Scientist: I'm looking at an 85-residue minibinder for large ribosomal subunit protein uL29 from the Terrabacteria group.

The target sequence is MVILLEIKELRKLSTEDLVKKIKTTKEELFAKRMQHANGTLEKPVELKVLRRDVAKMKTILKEREIDGGNK

The starting design is DEEEGGELTPADLAARALFYEIIRKGKNASPAEIEEFMEMAVEVDSFALLKEMLATVREVLEEKGYENLKYVKINLEAHVEAFED

Here is the predicted structure of the unmutated complex.
Amino acid sequence: MVILLEIKELRKLSTEDLVKKIKTTKEELFAKRMQHANGTLEKPVELKVLRRDVAKMKTILKEREIDGGNK
Amino acid sequence: DEEEGGELTPADLAARALFYEIIRKGKNASPAEIEEFMEMAVEVDSFALLKEMLATVREVLEEKGYENLKYVKINLEAHVEAFED
Repeated sequence: MVILLEIKELRKLSTEDLVKKIKTTKEELFAKRMQHANGTLEKPVELKVLRRDVAKMKTILKEREIDGGNK
Repeated sequence: DEEEGGELTPADLAARALFYEIIRKGKNASPAEIEEFMEMAVEVDSFALLKEMLATVREVLEEKGYENLKYVKINLEAHVEAFED
């Protein structure tokens, strides 16, 4: 079961939490891609949700690098 | 008769419309409009459209230097990267 994450809720997470969440989300994406290739993935839409979640979190991290790193 | 890659979804069209409105406004594009675009871009399923928008915003940043559009660029980069994974 994959939950669509909204950007405004993701912005509440610390940078450390976002990095960890990106890592686990990419691992889950890889596992689901393997399930899809084997024909055992029940809901292929999960691949899209996970990919989008990674993009959302990477966007927030990049924003913080711009804002926090450009003093 | 196959329609793969030939048509944009309603979500693709909405995101594209807002993207070009932001480009048109340039320095006058508000943070709220940019945030709205980032939410709409989540629903874009066209790799070609994402690349088109990324190329466009890169060109605008290089020519005009509209600093607020940096956020649009990094959002599109993240989506393109995630799409290629």

How does it sit?

Colleague: The structures are predicted, and every binding verdict is computed from them rather than measured. The binder's fourth helix, from Tyr71 to Phe83, lies along a target helix from Arg51 to Asp67. Binder Val42 and Glu43, in the second helix, meet target Arg52, while binder loop residue Asp45 pairs with target Lys48. Each candidate carries substitutions in the binder and is compared with the parent, the best design so far.

Scientist: Is F83Q likely to hurt the interaction?

Colleague: Yes, it is predicted to hurt. Phe83 rests against target Arg51, and glutamine probably replaces that broad aromatic surface poorly.

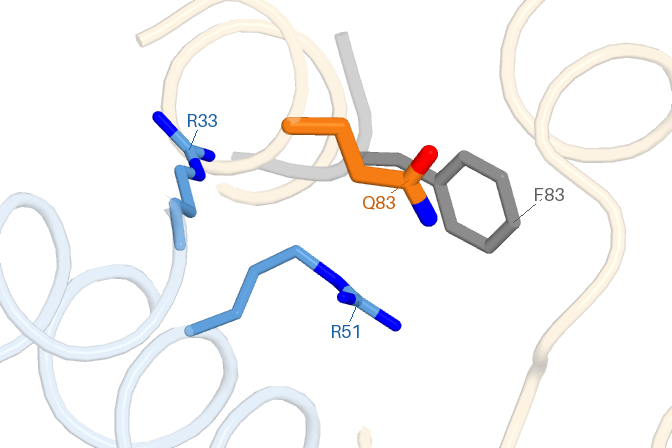
F83Q near target Arg33 and Arg51, with the old side chain gray, the new one orange and target residues blue. Here and below, any dashes link polar atoms that lie close in one sampled model; a bond that most other predictions lack is treated as absent in the text.

Scientist: Does the design bind better with I74H and A78S?

Colleague: No, predicted binding is worse. Ile74 covers target Lys62, Glu63 and Ile66, and Ala78 fits against target Ala55, Lys58 and Thr59. Burying polar groups there may be costly, but no reliable pose emerges, and neither substitution can be blamed alone.

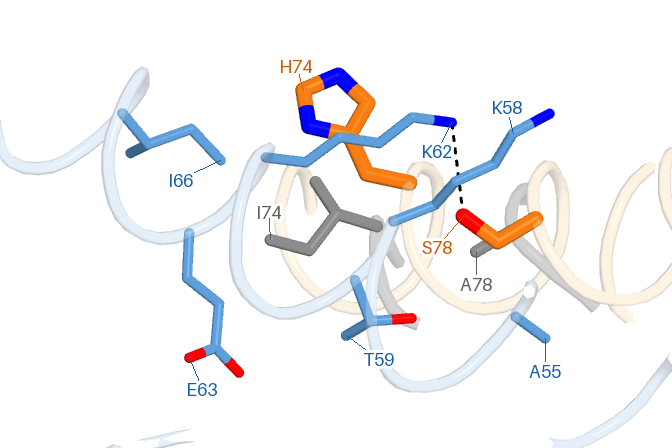
I74H and A78S beside target Ala55, Thr59, Lys62 and Ile66.

Scientist: Is the candidate with D45W and Y71I worse than the parent?

Colleague: Yes, it is predicted to be far worse. Tryptophan cannot keep Asp45's salt bridge to target Lys48, and isoleucine cannot supply Tyr71's hydrogen bond to target Asp67. Either loss could matter.

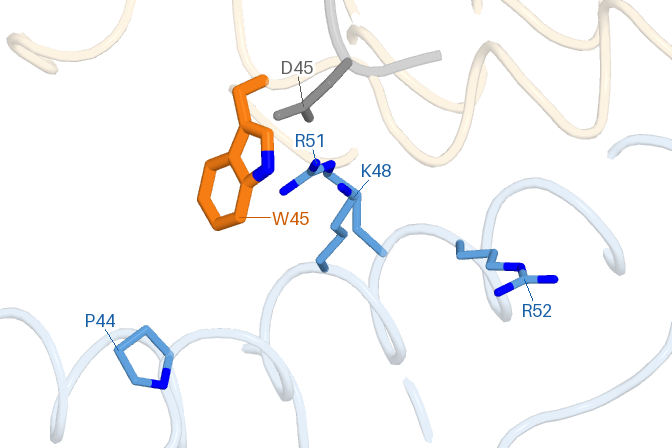
D45W near target Lys48, Arg51 and Arg52.

Scientist: Is I74A an improvement?

Colleague: Yes, a predicted improvement, and it becomes the parent. Alanine keeps only the contact with target Lys62, but binder Ala78 now reaches that lysine too. Binder Asp45 gains a salt bridge to target Arg51, and binder Ala82 a backbone hydrogen bond to target Arg33. Less bulk may let the helix settle more snugly.

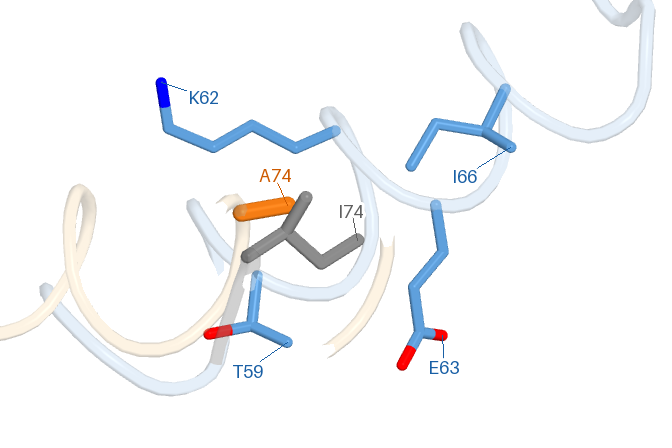
I74A beside target Lys62, Glu63 and Ile66.

Scientist: Do D45T, K70E and E81D give better affinity?

Colleague: No, computed affinity is much poorer. Threonine removes the charge that pairs Asp45 with target Lys48, Arg51 and Arg52. Shortening Glu81 may also strain its salt bridges to target Lys58 and Lys62. Binder Lys70 only grazes target Ile66.

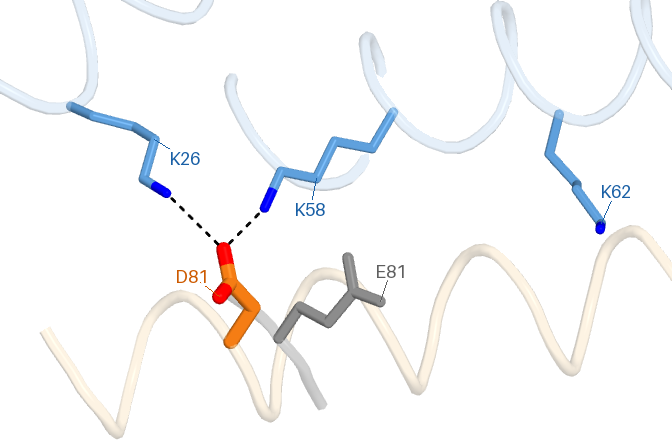
E81D near target Lys26, Lys58 and Lys62.

Scientist: Will A74G, A78L and D85S let the binder engage more strongly?

Colleague: No, far less strongly in the prediction. Glycine gives up Ala74's side-chain contact with target Lys62 and may loosen the helix, while leucine may overfill Ala78's space. The terminal Asp85 has a backbone hydrogen bond to target Arg33, which serine could in principle keep.

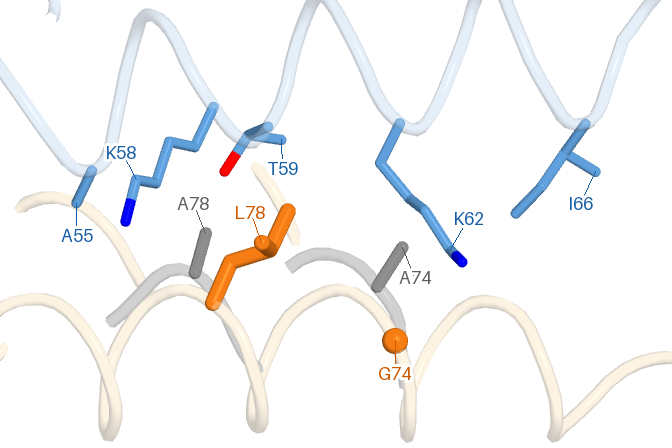
A74G and A78L beside target Ala55, Lys58, Thr59 and Lys62.

Scientist: Would V42E with A74L harm the interaction?

Colleague: Yes, the predicted harm is large. Val42 nestles against target Arg52 and Lys56. Glutamate complements their charge but may suit their hydrocarbon stems poorly, and leucine restores bulk at binder position 74, where trimming helps.

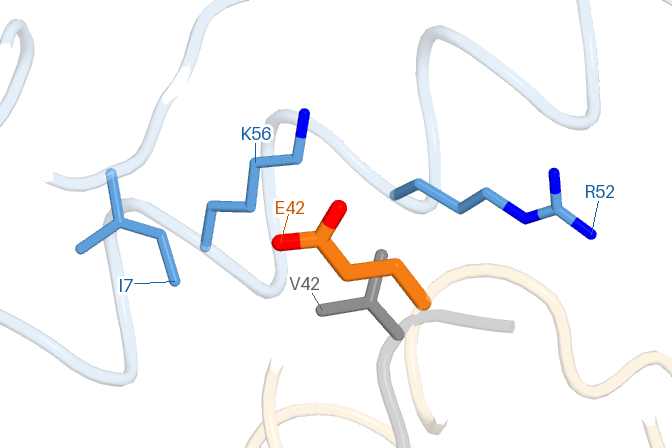
V42E near target Ile7, Arg52 and Lys56.

Scientist: Is binding better with A82W?

Colleague: No, it is predicted to be much worse. Ala82 tucks against target Arg51, Val54 and Ala55, probably leaving too little room for an indole ring.

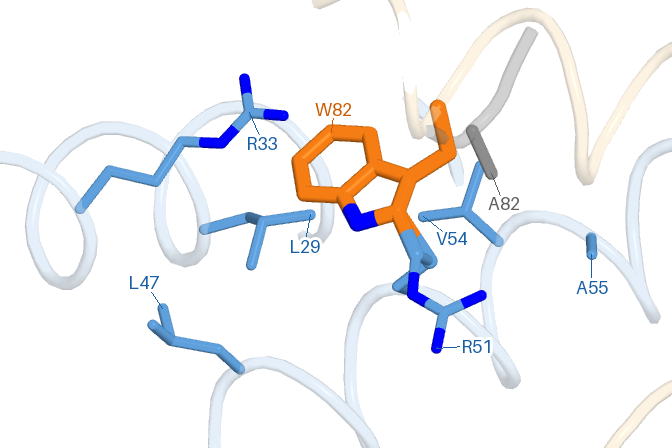
A82W among target Arg33, Arg51, Val54 and Ala55.

Scientist: Does the candidate with E43D, K70V and E77L fall below the parent?

Colleague: Yes, far below in predicted binding. Leucine cannot keep Glu77's salt bridge to target Lys62, and aspartate may not reach target Arg52 as Glu43 does. Binder Lys70 has little contact to lose, though the effects aren't separable.

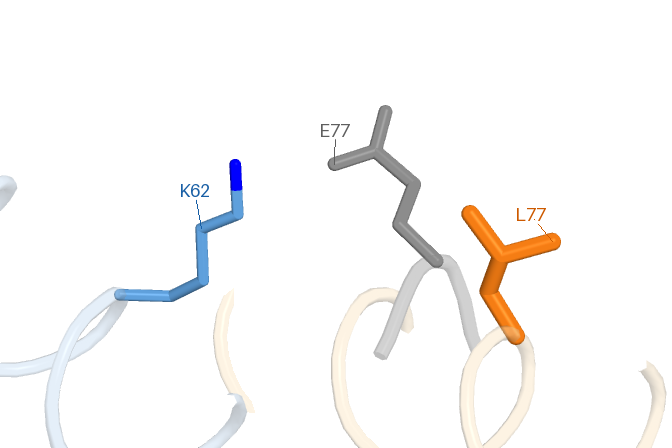
E77L beside target Lys62.

Scientist: Are N75H, E81L and F83Q an improvement?

Colleague: No, the model shows a big step backward. Histidine may disturb Asn75's hydrogen bond to target Thr59, and leucine forfeits Glu81's pairing with target Lys58 and Lys62. F83Q is already unfavorable alone in the starting design.

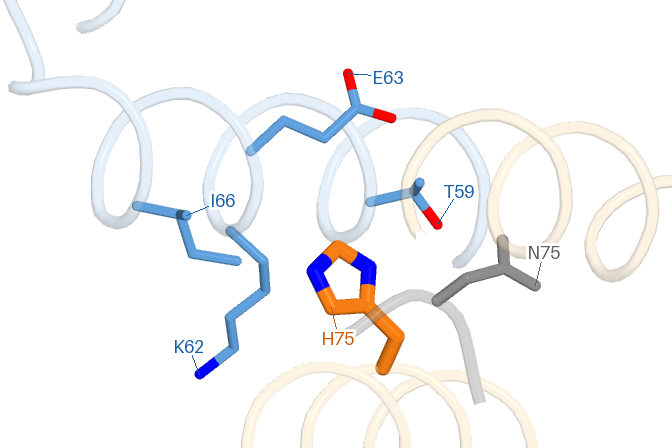
N75H near target Thr59, Lys62 and Glu63.

Scientist: Do A74Q and A82Y raise affinity?

Colleague: No, expected affinity drops sharply. Both enlarge alanines that face the target helix. Tyrosine may crowd target Arg51, Val54 and Ala55, as tryptophan seems to, but glutamine beside target Lys62 could contribute.

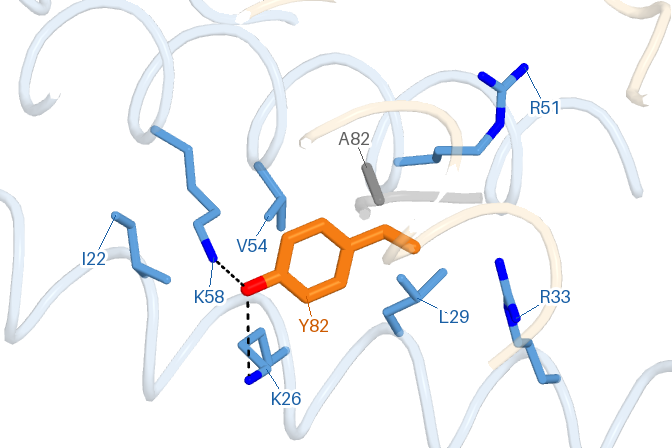
A82Y among target Leu29, Arg33, Arg51 and Val54.

Scientist: Will M38F and H79N make it engage more strongly?

Colleague: Yes, much more strongly by prediction, and both carry forward. In the second helix, Met38 hardly reaches target Glu63, whereas Phe38 lies against target Ile7, Arg11, Lys56, Thr59 and Ile60. Binder Glu35 gains a salt bridge to target Arg11, though it also nears the like-charged Glu63. Asn79 touches target Ala55 more lightly than His79 does, so the ring's hydrophobic packing seems the likelier cause, although it isn't isolated.

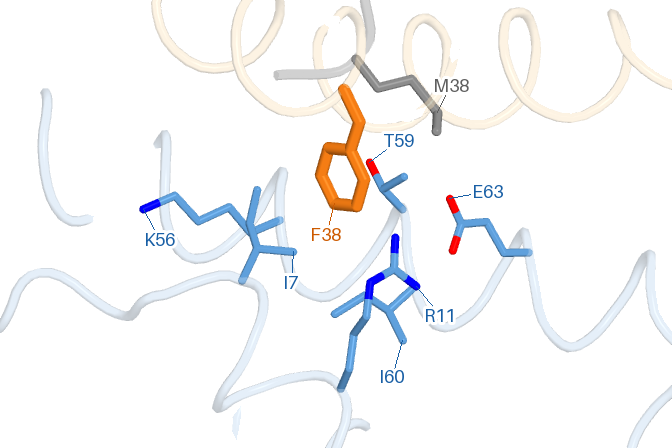
M38F among target Ile7, Arg11, Lys56, Thr59 and Ile60.

Scientist: Are E39R and N75I likely to hurt?

Colleague: No, they are predicted to help, making this the parent. Ile75 stays against target Thr59 without asparagine's hydrogen bond, Arg39 touches target Ile7 less than glutamate does, and binder Ala78 loses contact with target Ala55. The contacts don't explain the gain.

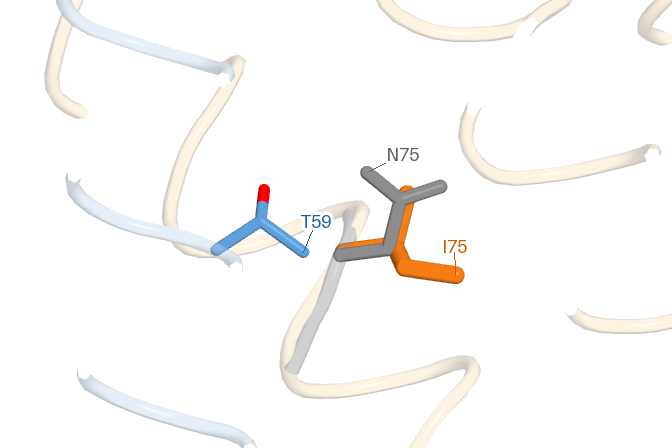
N75I beside target Thr59.

Scientist: Does it bind better with F38R and F83W?

Colleague: No, modelled binding is far worse. Arginine brings charge to Phe38's site between the target's isoleucines and basic residues, while tryptophan enlarges the ring that meets target Arg51. Either could disrupt the fit.

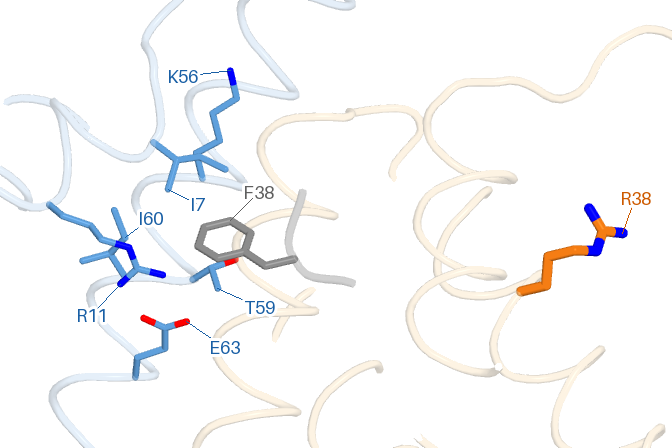
F38R from this candidate, laid onto the parent's pose near target Ile7, Arg11, Lys56 and Ile60.

Scientist: Is F38R alone worse than the parent?

Colleague: Yes, far worse in the prediction, so it suffices without F83W. It probably sacrifices packing against target Ile7 and Ile60 while repelling target Arg11 and Lys56.

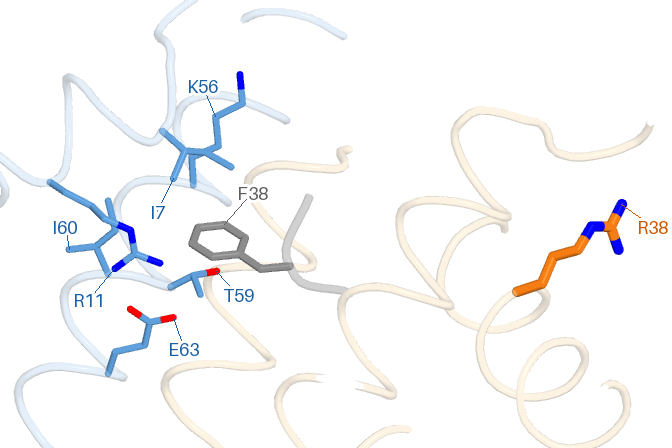
F38R alone, laid onto the parent's pose near target Ile7, Arg11, Lys56 and Ile60.

Scientist: Do D1S, A78S and D85N improve on the parent?

Colleague: Yes, predicted binding improves, and all three are kept. Ser78 trades contact with target Lys62 for Ala55 and hydrogen-bonds to target Thr59's side chain and backbone. Asn85 rests on target Lys26 and Leu29, giving up aspartate's salt bridges and the backbone bond to target Arg33. Binder position 1 has no lasting contact either way. Serine's bonds may explain the gain, but A78S also appears in the losing pair with I74H, so context may matter.

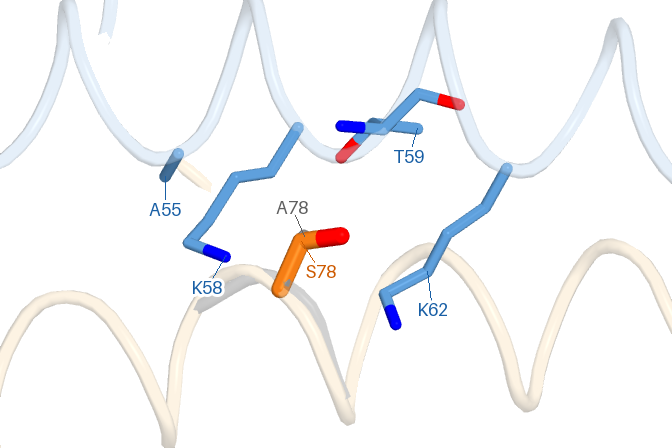
A78S beside target Ala55, Lys58, Thr59 and Lys62.

Scientist: Does V42R give better affinity?

Colleague: No, predicted affinity is much poorer. Val42 touches target Lys56 and has a backbone hydrogen bond to target Arg52. Arg42 holds no stable contact and the binder sits differently, perhaps repelled by those positive charges.

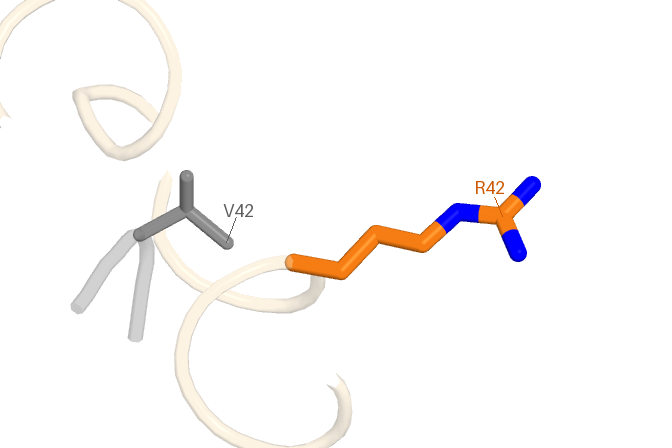
V42R, with the parent binder laid onto the candidate's pose.

Scientist: Which design comes out best overall?

Colleague: The one carrying D1S, M38F, E39R, I74A, N75I, A78S, H79N and D85N, predicted to bind far better than the start.

Its sequence is SEEEGGELTPADLAARALFYEIIRKGKNASPAEIEEFFRMAVEVDSFALLKEMLATVREVLEEKGYENLKYVKAILESNVEAFEN

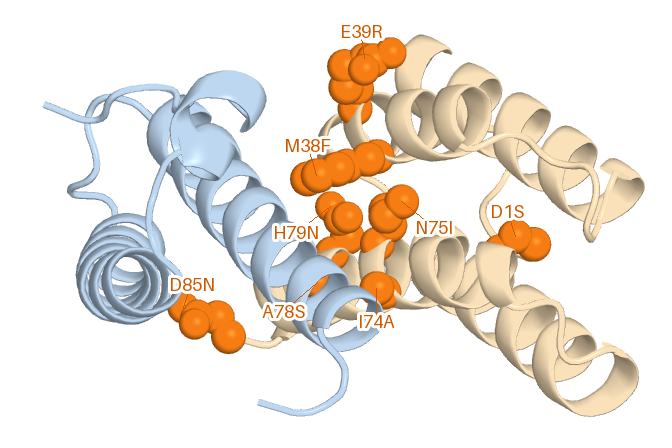
The final complex, with the target pale blue, the binder pale orange and side chains that differ from the start as orange spheres.

Scientist: So what does this target want from a binder?

Colleague: The predictions favor small side chains where the binder's fourth helix meets the target: alanine at 74 and 82, and serine or alanine at 78. Around them they favor packing from binder Phe38, Val42, Tyr71 and Phe83, with Phe38 reaching target Ile7 and Ile60. They also favor acids facing the target's basic residues: Glu43 and Asp45 toward its Lys48, Arg51 and Arg52 patch, and Glu77 and Glu81 toward its Lys58 and Lys62 patch. Support for those acids, Tyr71 and position 78 is less direct, since they change only in combinations.

The clearest things to avoid in the binder are arginine at 38 or 42, a large ring at 82, and trading the ring at 83 for glutamine.